# Shaping a helical minibinder against Immunity protein 10

The target, Immunity protein 10 from Comamonadaceae (possibly a single domain of it): MRTQPNLTTRVLHAQCSASAYDACYEMAFVYCQDPAQRYCFSLTRYPERDEMELMVSDQVLTQVNDLDLSLDGSVLTARLDAGVADQLDGTGQYVIHLEASDEELQQLVLALEKIFEGKQGFKQVL

The starting binder, 70 residues long: SEKERLRREGREVFRRLGREADDRAEALDARLLAAGVSAAERRRIVLDFRAPNWLKLYPAIREFNELIDQ

The site lay across the target's β-strands, where Phe29, Tyr31 and Met55 offered hydrophobic surface alongside polar Ser42 and Thr44 and charged Arg38 and Glu53. The binder's second helix covered most of it, while the first reached target Arg38 and the loop carrying Asp58 and Val60.

All structures and effects on binding described here were computed, so they are presumably reasonable estimates but were never measured. Each candidate was made from, and compared with, the best design so far, called the incumbent.

## The polar patch and the first helix

The first candidate combined Lys56Glu and Tyr58His on the second helix. Lys56 had rested against target Tyr25, while Tyr58 had packed among target Thr44, Glu53 and Leu61 and hydrogen-bonded to Ser42 and the Met55 backbone. Computed binding was essentially unchanged, and the starting design remained the incumbent. Glu56 only grazed Tyr25, but His58 formed hydrogen bonds with target Ser42, Thr44 and Glu53, so one polar ring may have stood in for another.

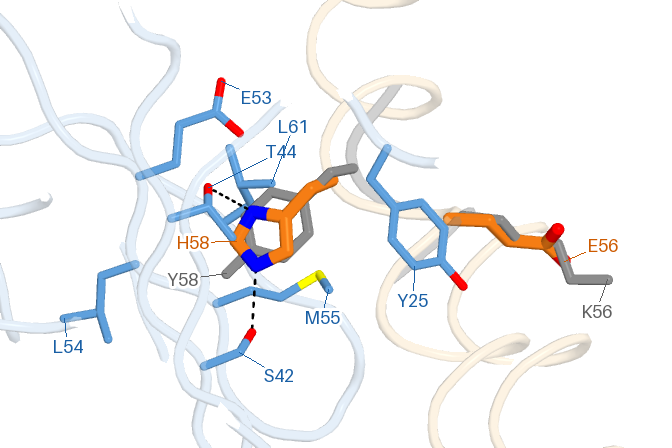
Tyr58His and Lys56Glu near target Tyr25, Ser42, Thr44 and Glu53, with old side chains gray, new ones orange and target residues blue. Only one of the repeated predictions is pictured each time, with dashes for its possible hydrogen bonds; the text follows the consensus of the predictions, so the two can differ.

Arg11Ile replaced a first-helix arginine that lay against target Val60. Computed binding fell sharply. Isoleucine found no lasting contact, probably because its short, branched side chain lacked arginine's reach.

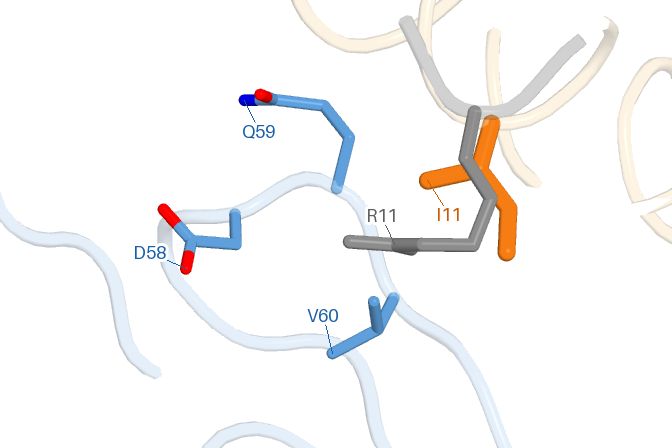
Arg11Ile beside target Asp58, Gln59 and Val60.

Glu26Phe put an aromatic ring where a glutamate had formed a salt bridge with target Arg38. It was predicted to be severely damaging. The binder could no longer be placed reliably on the target, which suggested that the charge pair helped position it.

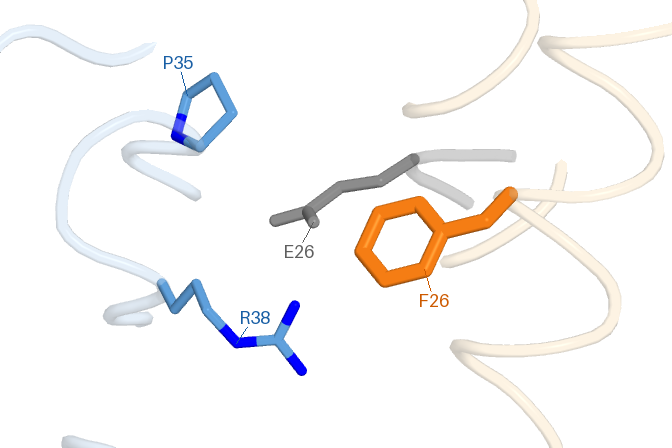
Glu26Phe with target Pro35 and Arg38.

Glu26Tyr changed the same glutamate, together with Arg43Pro, which removed an arginine that touched target Gln15 and paired with Glu99. This candidate was predicted to bind far more weakly. Tyr26 and Pro43 still met Arg38 and Gln15 respectively, but both salt bridges were gone and the binder shifted. Proline, lacking a backbone amide hydrogen, may also have disturbed the second helix.

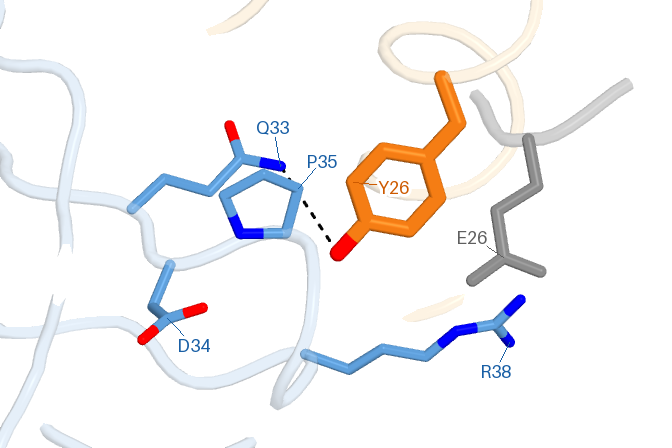
Glu26Tyr near target Gln33, Pro35 and Arg38.

Next came Asp23Ser with Arg62Gln. Asp23 had paired with target Arg38, and Arg62 with target Glu53 while lying against Tyr46 and near the like-charged Arg49. Computed binding went down steeply. Ser23 had no stable partner, Gln62 merely brushed target Leu61, and the binder moved, breaking its Glu26 salt bridge too. Losing charge pairs on both helices probably loosened its alignment.

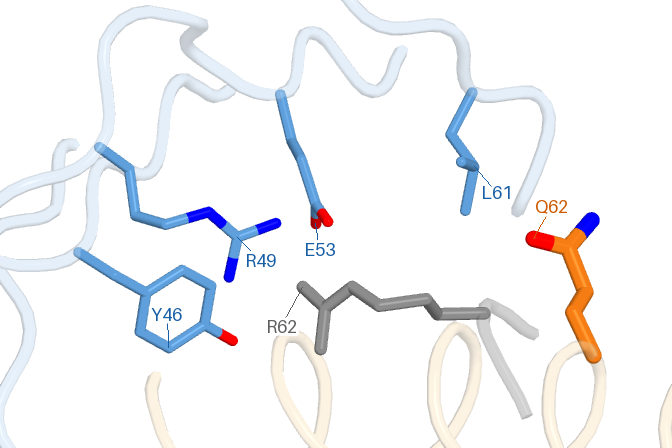
Arg62Gln among target Tyr46, Arg49, Glu53 and Leu61.

## The surface around target Tyr31

Asp22Arg and Leu47Pro replaced residues that had packed against target Arg38 and Tyr31, respectively. The pair was predicted to be highly damaging, and no dependable bound arrangement emerged. Repulsion between arginines and a proline-distorted helix were both plausible causes.

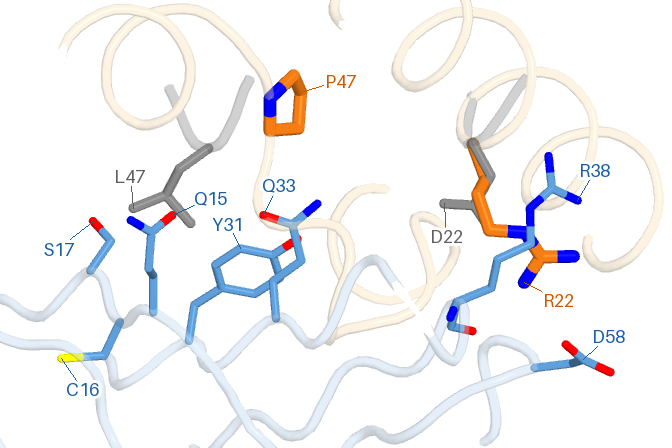
Leu47Pro and Asp22Arg, overlaid on the incumbent's pose, with target Gln15, Tyr31 and Arg38.

Another candidate joined Arg19Glu, at a position in marginal contact with target Arg38, to Leu47Asn, again replacing the leucine on target Tyr31. Its computed binding dropped a long way. Glu19 stayed marginal, while Asn47 met target Gln15 instead of Tyr31. A small polar amide was probably a poor cover for the aromatic ring, although the charge reversal could have contributed.

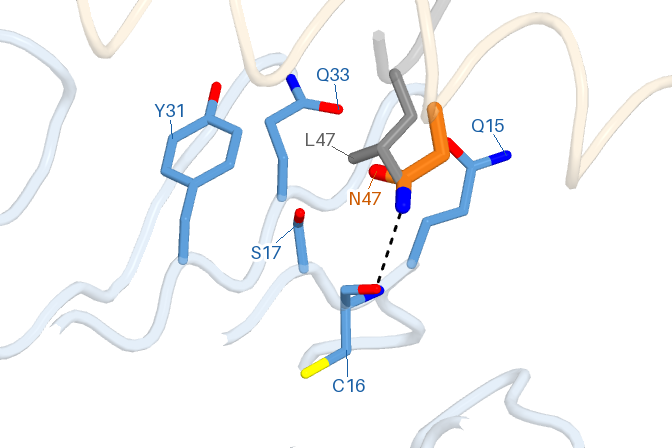
Leu47Asn near target Gln15, Ser17 and Tyr31.

Arg43Met and Arg50Val exchanged two arginines for hydrophobic residues. The former had engaged target Gln15 and Glu99, the latter Gln33. Much weaker binding was predicted, with the binder's placement too uncertain to read contacts from. Loss of the Glu99 salt bridge was one possible reason.

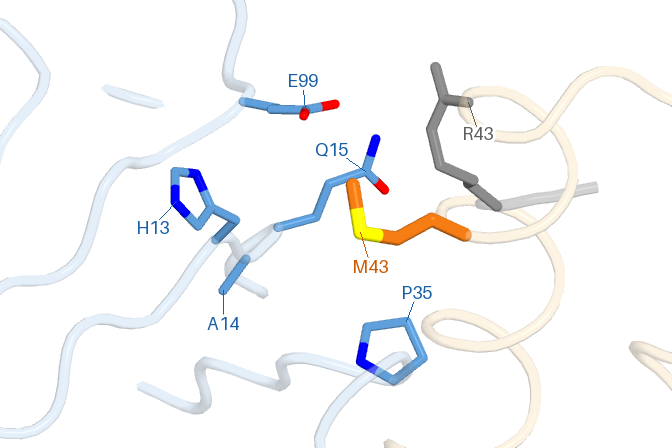
Arg43Met with target Gln15, Pro35 and Glu99.

Ala51Val enlarged a small side chain that sat on target Tyr31. Computed binding went up, and this candidate became the incumbent. Valine reached target Phe29 as well as Tyr31, and its extra methyl groups probably filled space beside the rings. The gain came despite a lost salt bridge between binder Arg44 and target Glu104.

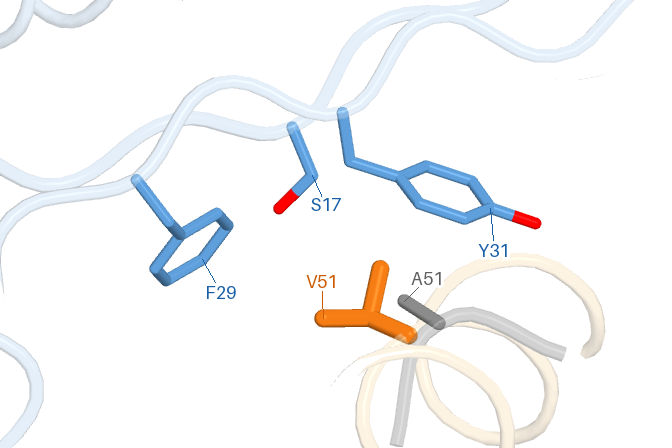
Ala51Val beside target Ser17, Phe29 and Tyr31.

## The hydrophobic centre and its margins

With Val51 in place, Leu55Met and Ile61Ser were tried together. Leu55 had nestled among target Tyr25, Met27 and Phe29, and Ile61 against target Gln59 and Leu61. The candidate was predicted to bind much more weakly. The new methionine traded target Met27 for Asp22, serine scarcely reached its neighbours, and binder Trp54 and Leu57 lost some packing. A thinner hydrophobic interface was the likely cost, though neither substitution was tested alone.

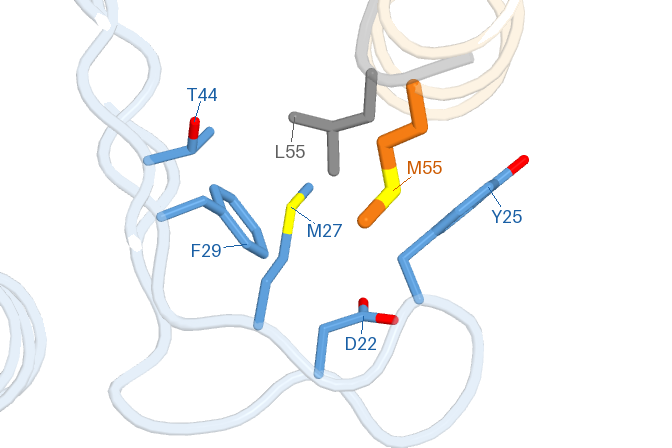
Leu55Met among target Asp22, Tyr25, Met27 and Phe29.

Asp48Gln neutralised a second-helix residue with no persistent target contact. It was predicted to be tolerated, without benefit, and the incumbent stayed. Glutamine found no partner either, which probably explained the indifference.

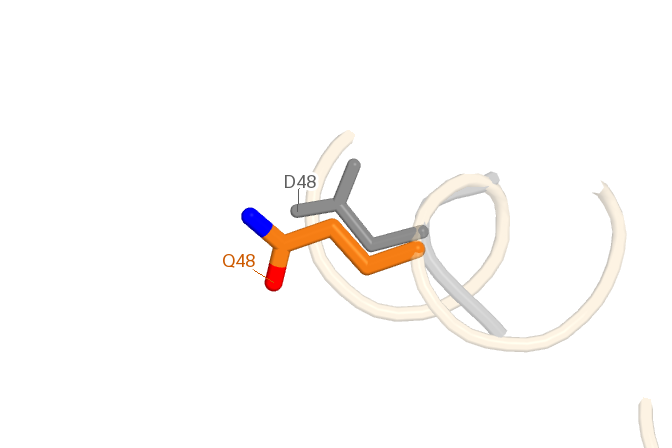
Asp48Gln, with no target residue near enough to draw.

Arg50Lys was paired with Tyr58Ile. Arg50 had touched target Tyr31 and Gln33, while Tyr58 still hydrogen-bonded to target Ser42 and Met55. Computed binding held about level, and neither substitution was kept. Lys50 retained Gln33, and Ile58 packed against target Thr44, Met55 and Leu61 without hydrogen bonds, suggesting that the tyrosine's were dispensable.

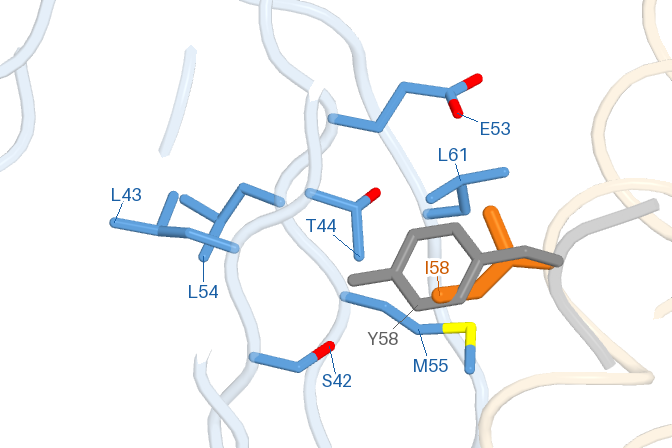
Tyr58Ile near target Ser42, Thr44, Met55 and Leu61.

Asp22Gln and Pro52Trp altered an aspartate lying against target Arg38 and a proline just grazing target Tyr25. Computed binding went down. Gln22 stayed on Arg38 and Trp52 gained no steady contact, while binder Trp54 lost its hydrogen bond to target Ser42 and its packing on Met55. Either that rearrangement or the missing negative charge near Arg38 could have been responsible.

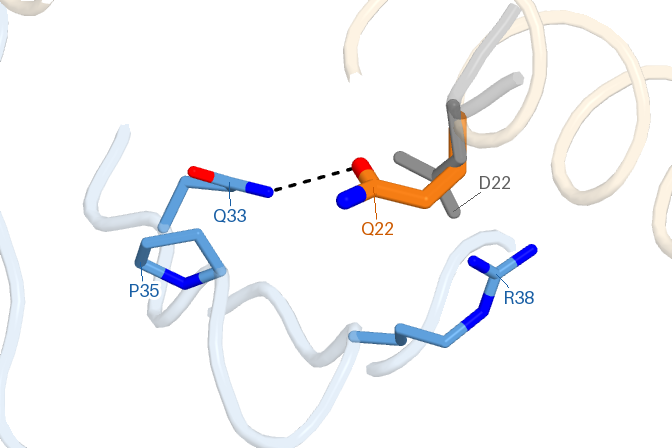
Asp22Gln with target Gln33, Pro35 and Arg38.

Glu26Asp shortened a partner of target Arg38, and the accompanying Trp54Leu replaced a ring that spanned target Tyr31, Cys40, Ser42, Met55, Val56 and Gln59. Together they were predicted to be very damaging. Asp26 kept the salt bridge, but Leu54 reached only Tyr31 and Met55, and binder Arg11 and Arg15 left the target loop. The lost indole surface seemed the likelier cause, without being isolated.

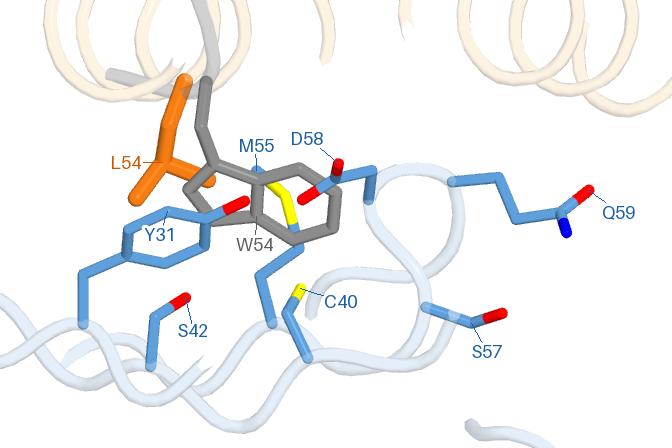
Trp54Leu among target Tyr31, Cys40, Ser42 and Met55.

Leu55Trp put a larger side chain in place of the leucine contacting target Tyr25, Met27 and Phe29. A large fall in computed binding followed. Tryptophan touched the same residues, so its own contacts did not explain the result. Its bulk may have displaced neighbours, since binder Leu57 left target Met55 and binder Tyr58 switched hydrogen-bond partners.

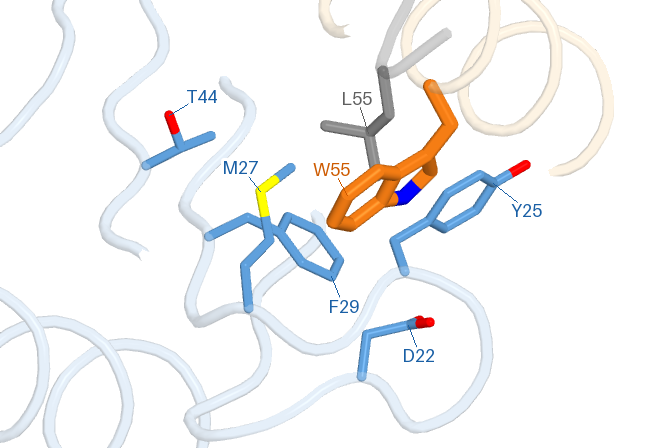
Leu55Trp beside target Tyr25, Met27 and Phe29.

## Along the second helix, between target Glu53 and Gln33

Tyr58Arg came with Pro59Ala. The tyrosine had occupied the polar patch beside target Glu53, and the proline had leaned on target Tyr25. This candidate was predicted to bind more tightly, and both substitutions were carried forward. Arg58 formed a salt bridge with Glu53, hydrogen-bonded to target Tyr46 and lay along Met27, Thr44 and Met55, while Ala59 kept the Tyr25 contact. Charge pairing and a more regular helix may both have helped.

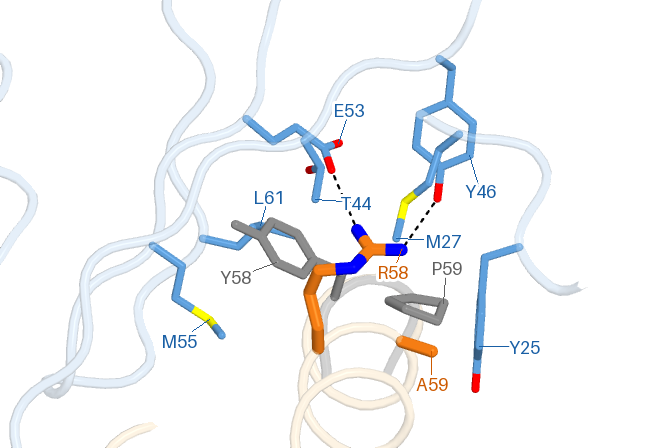
Tyr58Arg and Pro59Ala with target Tyr25, Met27, Tyr46 and Glu53.

Leu47Phe and Arg50Tyr introduced two aromatic rings. Leu47 had contacted target Gln15 and Tyr31, and Arg50 had hydrogen-bonded to target Gln33. The combination was predicted to be advantageous and became the incumbent. Phe47 spread across target Gln15, Cys16, Ser17, Tyr31 and Gln33, while Tyr50 covered Tyr31, Gln33 and Pro35. Broad rings probably suited this stretch of strand, though their separate contributions were unknown.

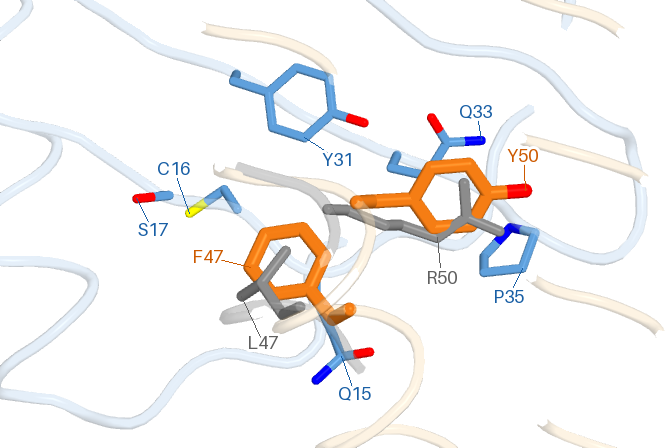
Leu47Phe and Arg50Tyr near target Gln15, Tyr31, Gln33 and Pro35.

Gly18Ala and Arg62Lys changed a first-helix glycine hardly in reach of target Gln59 and the arginine that met target Tyr46, Glu53 and Leu61. Computed binding barely moved, so the incumbent was retained. Ala18 settled against Gln59, and Lys62 preserved the Glu53 salt bridge, suggesting that either positive side chain could serve.

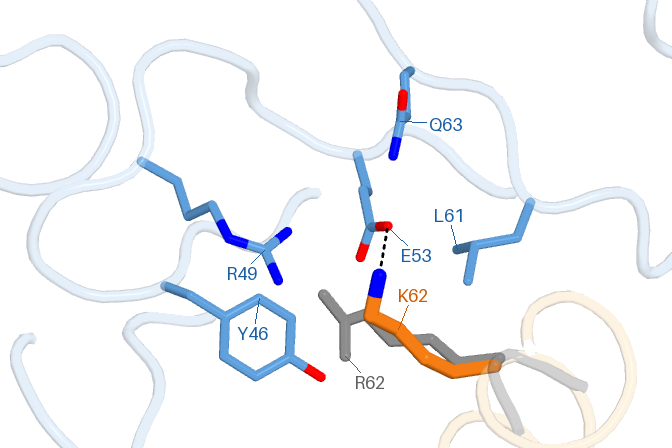
Arg62Lys among target Tyr46, Arg49, Glu53 and Leu61.

Arg58Glu reversed the charge of the residue that paired with target Glu53 and hydrogen-bonded to Tyr46. The result was predicted to bind more weakly. Glu58 gained a hydrogen bond to target Thr44 but sat close to the negative Glu53. Since uncharged residues had been accommodated here, repulsion probably added to the loss of the salt bridge.

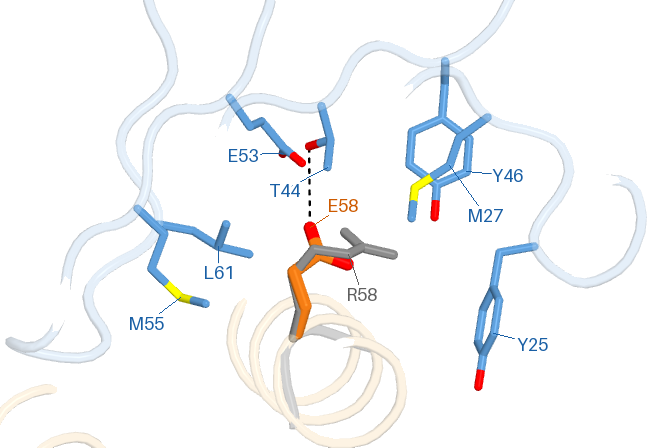
Arg58Glu with target Thr44, Tyr46, Glu53 and Met55.

## The whole interface

The best design carried Leu47Phe, Arg50Tyr, Ala51Val, Tyr58Arg and Pro59Ala. It was predicted to bind far more tightly than the starting design, through a confidently modelled interface.

Its sequence: SEKERLRREGREVFRRLGREADDRAEALDARLLAAGVSAAERRRIVFDFYVPNWLKLRAAIREFNELIDQ

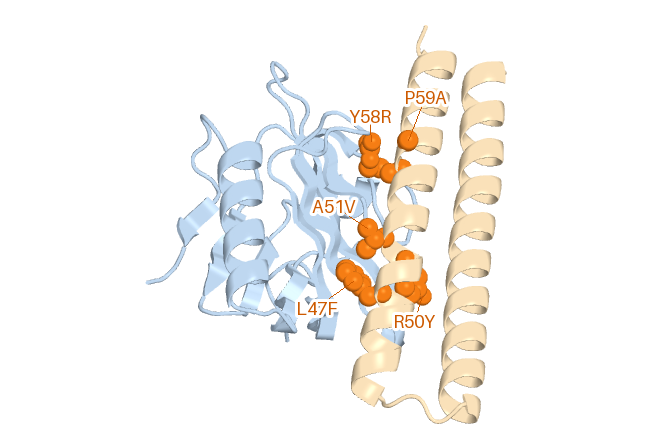
The final complex, with the target pale blue, the binder pale orange and side chains that differ from the start as orange spheres.

The predictions favored a second helix with a broad, closely fitted hydrophobic face. That meant aromatic rings at binder positions 47 and 50 and valine at 51 around target Tyr31, tryptophan at 54 over target Ser42, leucine at 55 and isoleucine at 61. They also favored positive side chains at 58 and 62 facing target Glu53, with alanine at 59. Of the adopted substitutions, only Ala51Val was introduced alone, so the others were supported as pairs.

Around that face, the predictions favored keeping acidic residues at binder positions 22, 23 and 26 near target Arg38, a long arginine at 11 reaching target Val60, and another at 43 paired with target Glu99. They argued against negative charge at 58, extra bulk at 55 and aromatic rings at 26. On the less certain evidence of paired substitutions, they also discouraged proline at 43 or 47, small polar residues at 47 or 61, and a smaller side chain at 54.